User: The target is a bacterial mRNA interferase toxin of the RelE/StbE family, from a type II toxin-antitoxin system.

Target sequence: MERYSLEFTKSVRKDLKKIGKRDASRILKAIDRLEANPCPASCKKLTDRELYRIRVGNYRVVYEIFDRRLVIMIVKVGDRRDVYR

Starting minibinder: NEKERIKLEIIKIMYEEIMEMFEEADKLPPRERLKKLRKLLSAAQKLFEILREMKEESKDEEVLELIFELQEEVIELIVMISERIEDLEEELSQ

Folding the sequences together gives this model.
């Protein structure tokens, strides 16, 4: 059984600090589940094979999957209500 | 290197064009808007792939930082277009 390691960009670490503790906890729990299942039924493929999104409440989590390295890189966390950014 | 920096400037211009067309797409009727958004998504996805390839090939640390910064912008654009498409598809299915 393959398990992926999680990595976070500097941008995402900053984004999580701005989010309230309750929401950040829910987001981190959803991210932790990706280690065992990187493409849950609720995920959306944003490119042919490398960029994906899941939703956690009003937030979105965008990540890249590096299959050869067994790495999931969390590249964006944001409130879906922020139009255009 | 200079060639890489020039290529990144071209990609930035293309990104800005896609963003402008994305904002203007709201003026189109829904089904025409959906077709336009799908074309813009494809264009943004191509920019992401070009940046990924440049990241794998580059040995210039300043260029790599610029690639990272522009890739974050392109990712945001891909997300914005994709979510607008989802909302429009749901709207049209009702």
């Amino acid at each position: 059984m393959e398990r992926y390691s999680l990595e976070f960009t500097k941008s995402v670490r900053k984004d999580l600090k701005k989010i309230g503790k309750r929401d950040a906890s829910r987001i981190l729990k959803a991210i932790d589940r990706l280690e065992a299942n990187p493409c849950p039924a609720s995920c959306k493929k944003l490119t042919d094979r490398e960029l994906y999104r899941i939703r956690v409440g009003n937030y979105r989590v965008v990540y890249e999957i590096f299959d050869r390295r067994l790495v999931i890189m969390i590249v964006k966390v944001g409130d879906r209500r922020d139009v255009y950014r | 290197n200079e060639k890489e920096r020039i290529k990144l400037e071209i990609i930035k211009i293309m990104y800005e064009e896609i963003m402008e067309m994305f904002e203007e797409a709201d003026k189109l009727p829904p089904r025409e808007r959906l077709k336009k958004l799908r074309k813009l998504l494809s264009a943004a996805q191509k920019l992401f792939e070009i940046l990924r390839e440049m990241k794998e090939e580059s040995k210039d640390e300043e260029v790599l930082e610029l690639i990272f910064e522009l890739q974050e912008e392109v990712i945001e654009l891909i997300v914005m277009i994709s979510e607008r498409i989802e909302d429009l598809e749901e709207e049209l299915s009702q």

Reply: Every structure and outcome here is predicted by computation, and none is measured.

User: The first trial puts glutamate in place of the binder's Phe22 (helix 1), lysine in place of Arg52 (helix 2) and alanine in place of Glu86 (helix 3). What happens?

Reply: Phe22 rests on target Tyr84, Arg52 lies near target Arg49, and Glu86 pairs with target Lys44, Arg53 and Arg55. The variant ranks lower and cannot be placed reliably, so the starting design stays. Losing Glu86's charge is one plausible cause.

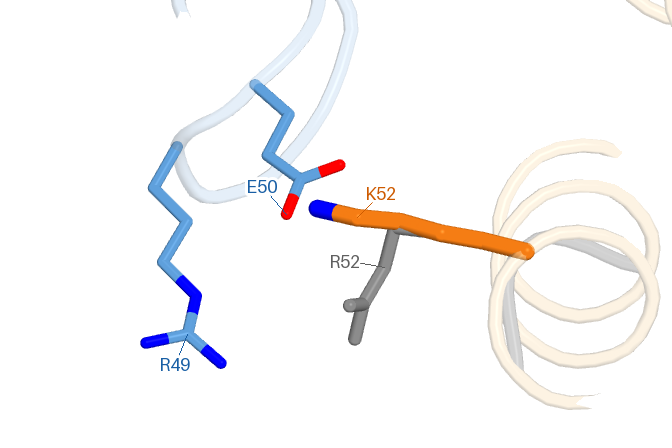
Lysine in place of Arg52, laid onto the earlier pose near target Arg49 and Glu50, with old side chains gray, new ones orange and target residues blue. Only one of the repeated predictions is pictured each time, with dashes for its possible hydrogen bonds; the text counts only contacts that most of the models share.

User: What about lysine in place of Gln71 and aspartate in place of Glu76, in helix 3?

Reply: Gln71 has no stable contact, while Glu76 forms a salt bridge with target Lys76. The modelled interface improves greatly, making this the current lead. Asp76 keeps that bridge and Lys71 adds one to target Glu64, probably a useful new anchor.

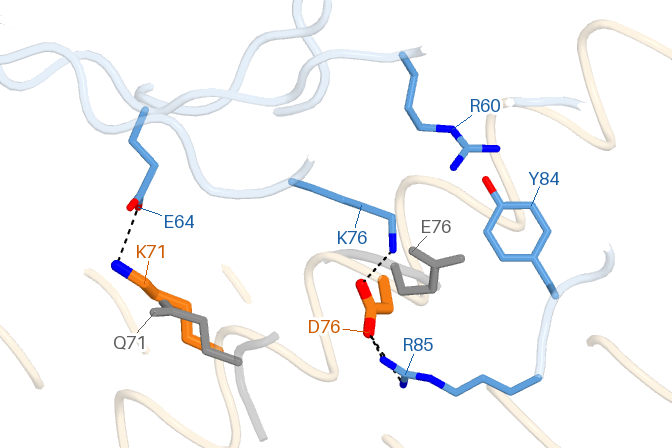
Lys71 and Asp76, with target Glu64 and Lys76.

User: Aspartate in place of Arg52, histidine in place of Lys71 and alanine in place of Glu83, in helix 3?

Reply: These residues pair with target Glu50, Glu64 and Arg60, respectively. The variant ranks far lower, with no dependable pose, and is dropped. Removing complementary charges together may be the cause.

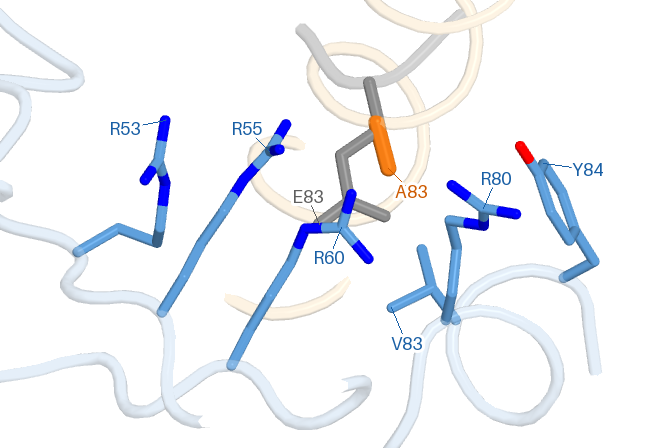
Alanine in place of Glu83, with target Arg60, Arg80 and Tyr84.

User: Glutamate in place of Asp76 and aspartate in place of Glu86?

Reply: Asp76 pairs with target Lys76, and Glu86 with target Lys44, Arg53 and Arg55. This underperforms in silico and is set aside. Glu76 keeps its partner, but Asp86 loses target Arg53, suggesting that reach matters there.

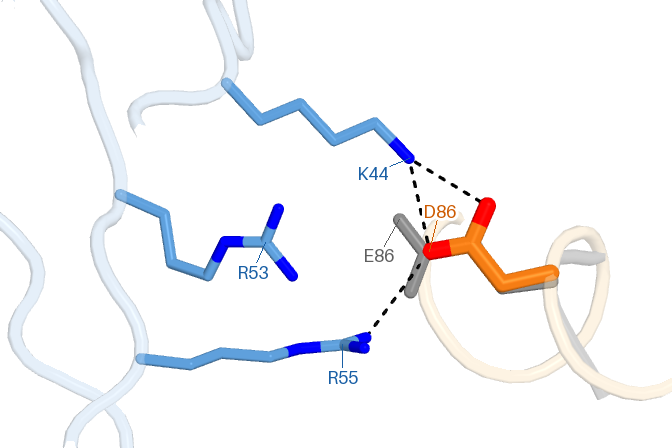
Aspartate in place of Glu86, with target Lys44, Arg53 and Arg55.

User: Threonine in place of Val79 and aspartate in place of Ser82, in helix 3?

Reply: Val79 leans on target Arg60 and Lys76, and Ser82 hydrogen-bonds to target Lys44. The design ranks higher and becomes the current lead. Thr79 retains target Lys76, while Asp82 touches target Leu46 and pairs with target Lys44 and Arg53. Another acid likely suits this basic patch.

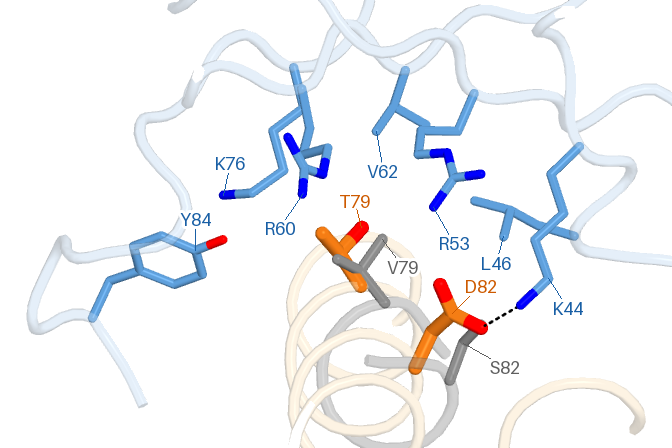
Thr79 and Asp82, with target Lys44, Leu46, Arg53 and Lys76.

User: Histidine in place of Phe48 and arginine in place of Glu49, in helix 2?

Reply: Phe48 lies against target Thr47 and Leu51, and Glu49 hydrogen-bonds to the backbone of target Arg49. The modelled interface deteriorates, so neither is kept. His48 preserves the packing and adds a hydrogen bond to target Glu64, while binder Arg49 only grazes target Asp48. The contacts leave the decline unexplained.

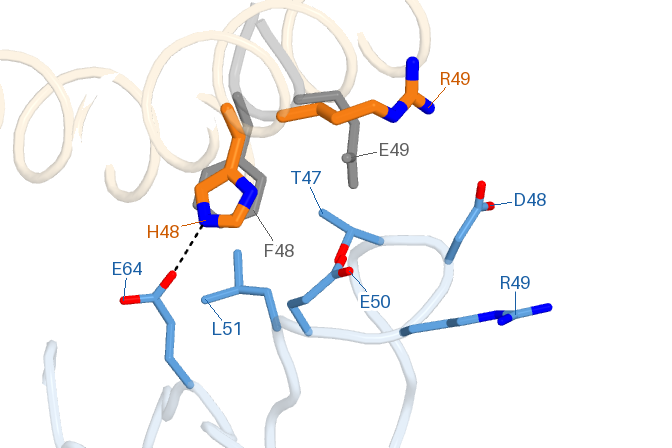
His48 and binder Arg49, with target Thr47, Asp48, Leu51 and Glu64.

User: Arginine in place of Glu49 again, now with glutamine in place of Lys55, also in helix 2?

Reply: Glu49 has that backbone bond, and Lys55 sits near the like-charged target Arg69. This outperforms the current lead in silico and replaces it. Binder Arg49 finds no lasting partner, and Gln55 brushes target Phe66. Relieved repulsion may help. Binder Arg52 also engages target Glu64 and Ile65, though it did so in the previous trial too.

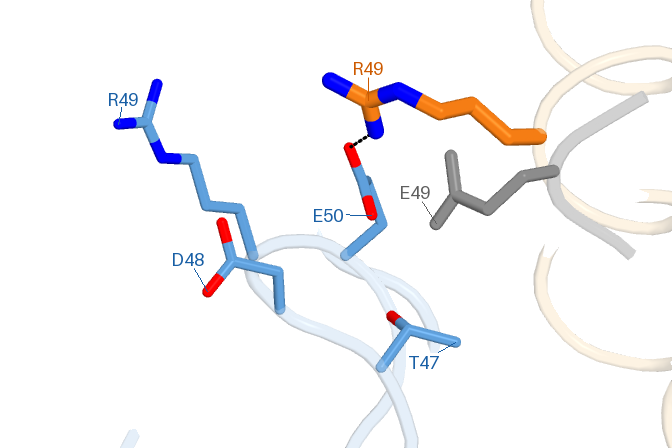
Arginine in place of Glu49, with target Asp48, Arg49 and Glu50.

User: Tryptophan in place of Phe48, and alanine in place of both Met80 and Glu83 in helix 3?

Reply: Phe48 contacts target Thr47, Glu50, Leu51 and Glu64. Met80 skims target Val83 and Tyr84, and Glu83 pairs with target Arg60. The variant ranks far lower and is discarded. Trp48 keeps most of the packing and Ala80 meets target Tyr84, but Ala83 loses the bridge and binder Arg52 loses contacts. Either loss could contribute.

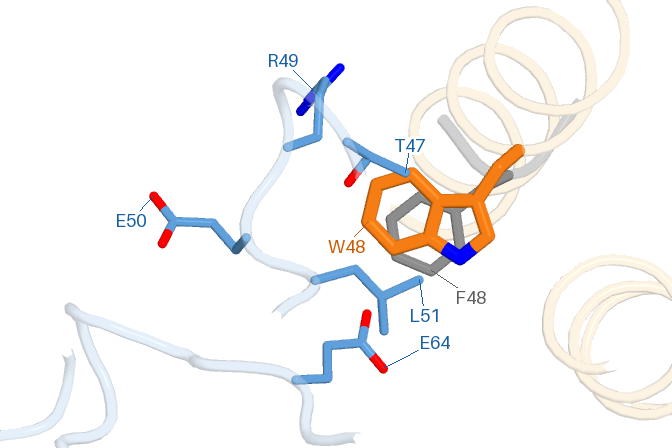
Tryptophan in place of Phe48, with target Thr47, Leu51 and Glu64.

User: Arginine in place of Lys71 and serine in place of Glu86?

Reply: Lys71 pairs with target Glu64, and Glu86 with target Lys44 and Arg53. The modelled interface deteriorates sharply, and the current lead stands. Arg71 keeps its bridge, whereas Ser86 only hydrogen-bonds to target Lys44, again implicating the missing acid.

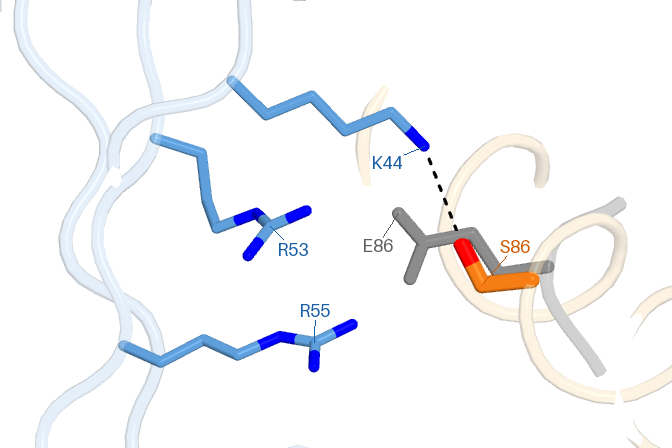
Serine in place of Glu86, with target Lys44, Arg53 and Arg55.

User: Aspartate in place of Met80 and threonine in place of Glu83?

Reply: Met80 lightly touches target Val83 and Tyr84, while Glu83 contacts target Arg60 and Tyr84. The ranking is about level, so neither is adopted. Both new residues meet target Val83, and Asp80 pairs with target Lys76, perhaps offsetting lost bridges to target Arg60 and Arg53.

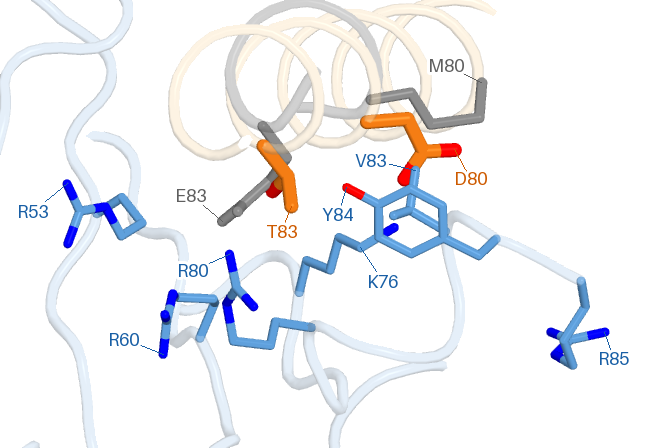
Asp80 and Thr83, with target Arg60, Lys76 and Val83.

User: Tyrosine in place of the binder's Arg49 and glutamate in place of Asp82?

Reply: Binder Arg49 has no regular partner, and Asp82 pairs with target Lys44 and Arg53. The result is essentially unchanged, as is the current lead. Tyr49 hydrogen-bonds to target Glu50 and the backbone of target Asp48, but Glu82 loses target Arg53. The effects may cancel.

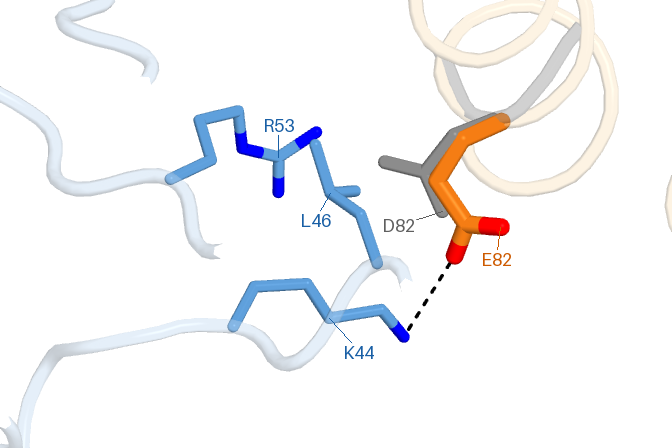
Glutamate in place of Asp82, with target Lys44, Leu46 and Arg53.

User: Valine in place of Phe48 and tyrosine in place of Asp76?

Reply: Phe48 covers target Thr47, Glu50, Leu51 and Glu64, and Asp76 pairs with target Lys76. This underperforms heavily in silico and is dropped. Val48 scarcely reaches target Leu51, and Tyr76 touches target Lys76 without a salt bridge. Lost packing and lost charge probably both count.

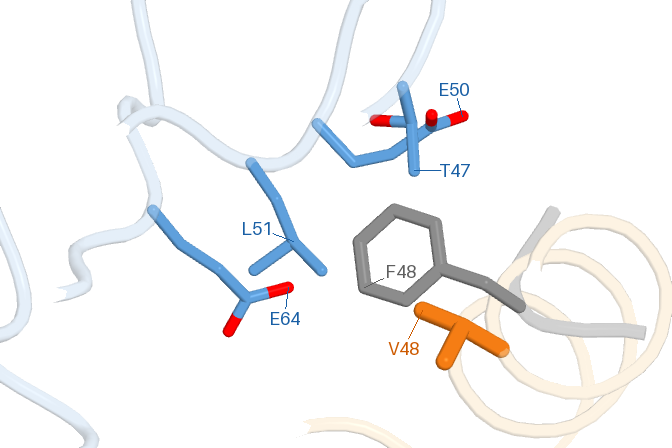
Valine in place of Phe48, with target Thr47, Glu50, Leu51 and Glu64.

User: Phenylalanine in place of Arg52, histidine in place of Lys71 and lysine in place of Glu72, in helix 3?

Reply: Arg52 and Lys71 both pair with target Glu64, while Glu72 brushes target Thr9 and Ser11. The design ranks far lower and is not kept. Phe52 rests on target Arg49, Lys72 has no stable contact, and His71 only hydrogen-bonds to target Glu64. Leaving that acid without a salt bridge is a likely cost.

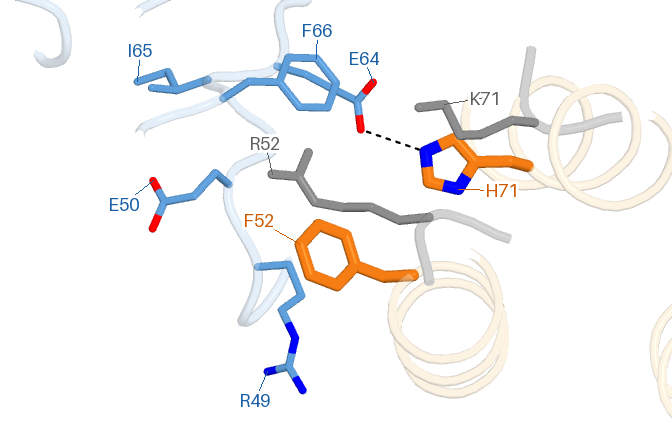
Phe52 and His71, with target Arg49 and Glu64.

User: Tryptophan in place of Thr79 and serine in place of Asp82?

Reply: Thr79 touches target Lys76, and Asp82 pairs with target Lys44 and Arg53. The modelled interface deteriorates, leaving the current lead in place. Trp79 spreads across target Arg60, Val62, Lys76, Gly78 and Val83, but Ser82 forms no bridges. Extra packing apparently cannot replace the acid.

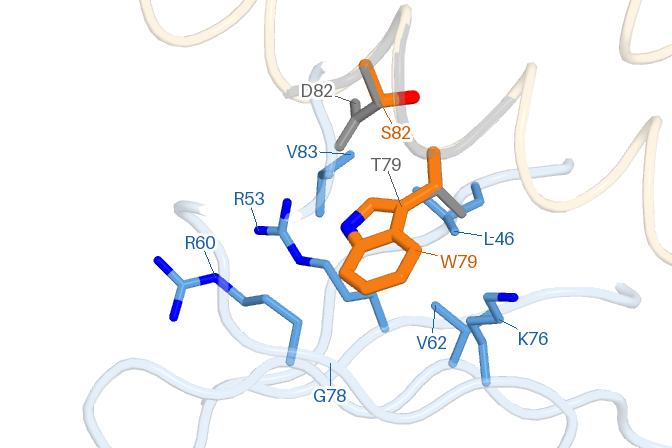
Trp79 and Ser82, with target Arg53, Arg60, Val62 and Lys76.

User: Asparagine in place of Met19 in helix 1, with histidine in place of Phe48 and aspartate in place of Glu53 in helix 2?

Reply: Only Phe48 has consistent contacts, including target Thr47, Leu51 and Glu64. The combination ranks higher and becomes the current lead. Asn19 hydrogen-bonds to target Arg85, His48 to target Thr47 and Glu64, and Asp53 pairs with target Arg49. His48 also appeared in a lower-ranked variant, so the gain may depend on its companions.

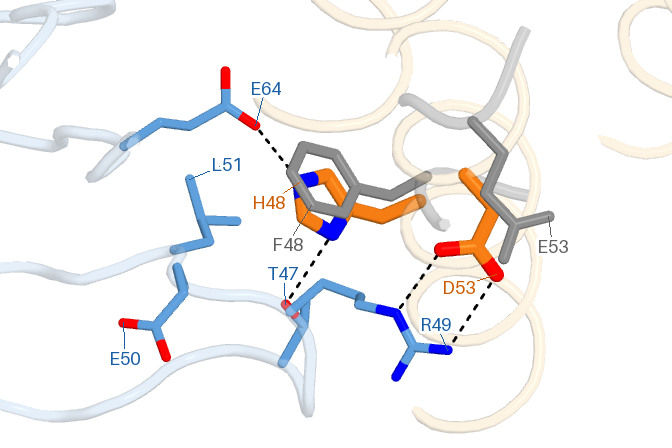
His48 and Asp53, with target Thr47, Arg49 and Glu64.

User: Asparagine in place of the binder's Arg49 and phenylalanine in place of Arg52?

Reply: Binder Arg49 now pairs with target Asp48 but lies against target Arg49. Arg52 engages target Glu64, Ile65 and Phe66. The ranking holds about even, and neither mutation is retained. Asn49 bonds to the backbone of target Asp48, and Phe52 contacts target Arg49, Glu50, Glu64 and Phe66. Phenylalanine may be tolerable here because Lys71 remains.

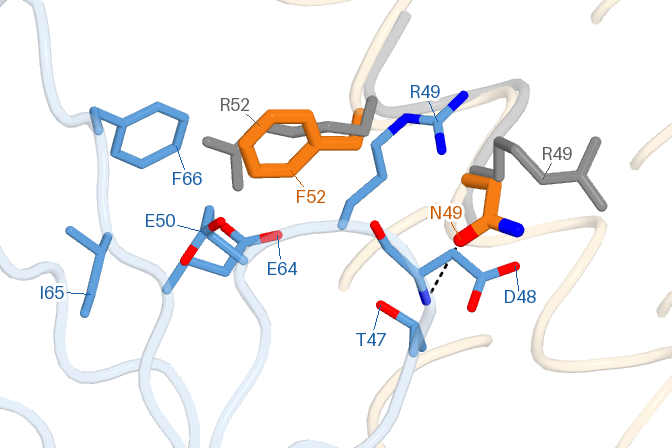
Asn49 and Phe52, with target Asp48, Arg49, Glu64 and Phe66.

User: Threonine in place of Glu83, valine in place of Arg84 and alanine in place of Ser93, all in helix 3?

Reply: Glu83 pairs with target Arg60 and Arg80, and the others have no stable contacts. The modelled interface improves, giving a new current lead. Thr83 nestles against target Arg80 and Val83, Val84 meets target Tyr84, and Ala93 stays unengaged. Compact packing seems able to replace these bridges.

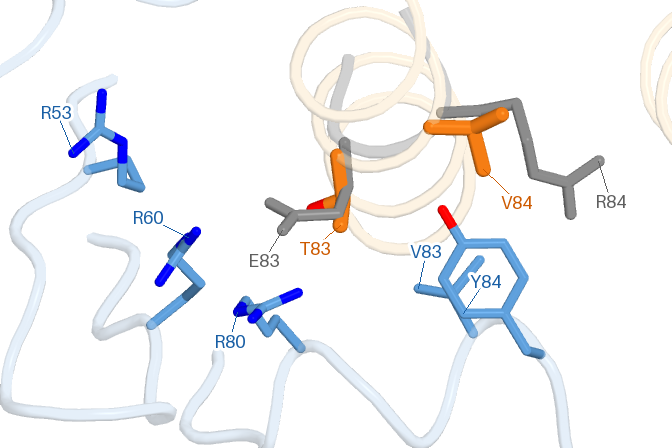
Thr83 and Val84, with target Arg80, Val83 and Tyr84.

User: Lysine in place of Leu66 and aspartate in place of Met80, in helix 3?

Reply: Leu66 has no regular contact, and Met80 touches target Val83. Performance in silico is comparable, so the current lead stays. Lys66 remains unengaged, while Asp80 keeps target Val83 and pairs with target Lys76. That may add little because Asp76 already serves this lysine.

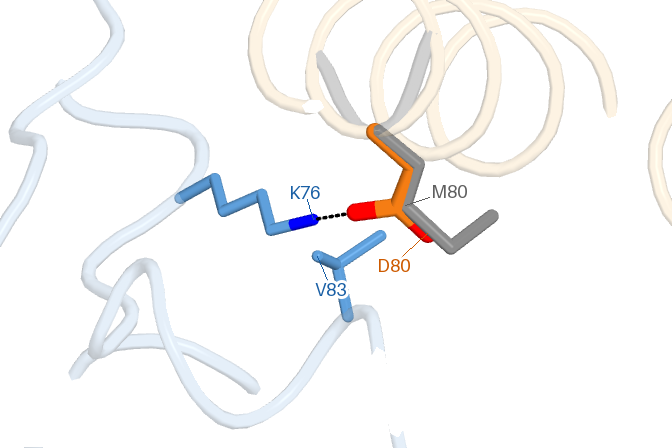
Aspartate in place of Met80, with target Lys76 and Val83.

User: Valine in place of Ser58 in a loop, glutamate in place of Leu66 and asparagine in place of Asp82?

Reply: Only Asp82 engages the target, at Lys44 and Leu46. The variant ranks far lower and is discarded. The pose shifts, and none of the new residues holds a contact. Neutralizing Asp82 is the likeliest cause, though the other mutations could disturb the fold.

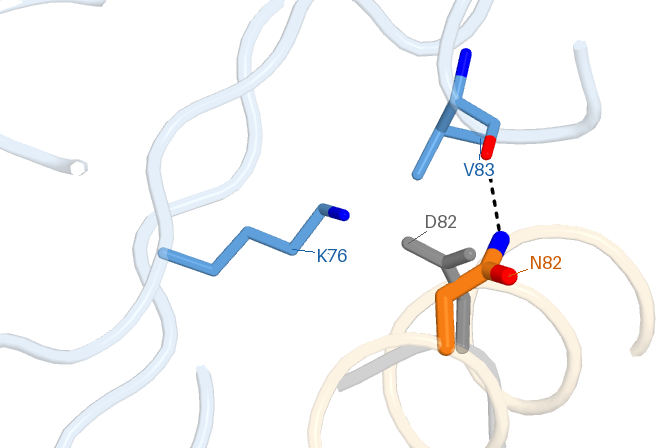
Asparagine in place of Asp82, with the old binder laid onto the new pose and target Lys76 and Val83 drawn.

User: Which design is best overall?

Reply: The one that introduced Thr83, Val84 and Ala93 ranks far higher than the start and has a confidently predicted interface.

Its sequence: NEKERIKLEIIKIMYEEINEMFEEADKLPPRERLKKLRKLLSAAQKLHRILRDMQEESKDEEVLELIFELKEEVIDLITMIDTVIEDLEEELAQ

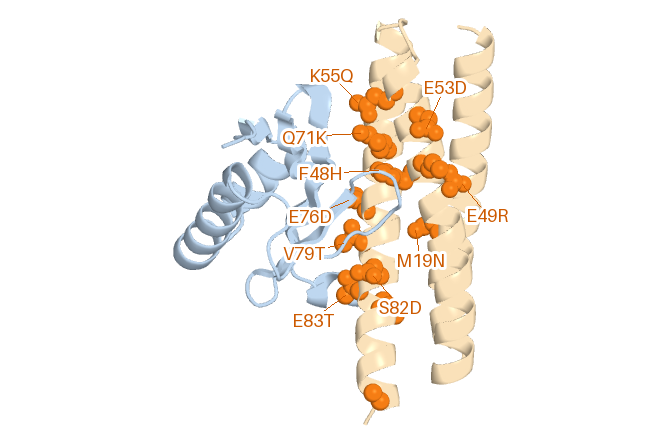
The final complex, with the target pale blue, the binder pale orange and side chains that differ from the start as orange spheres.

User: What does this target want from a binder?

Reply: The predictions favor matched charges along helices 2 and 3, though no trial tests a mutation alone. Binder Asp82 and Glu86 face target Lys44, with Glu86 also reaching target Arg53, Arg55 and Arg60. Asp76 pairs with target Lys76, and Asp53 with target Arg49. Target Glu64 takes positive partners, Lys71 and the more replaceable Arg52.

For packing, they favor histidine or phenylalanine at binder position 48 and the unchanged Ile75 against target Leu51. Compact Thr79, Thr83 and Val84 suit the surface around target Val62, Val83 and Tyr84, while binder positions 49 and 80 look tolerant.

They argue against neutralizing binder positions 76, 82 or 86, shortening Glu86, replacing Lys71, using valine or tryptophan at 48, and trimming 83 to alanine.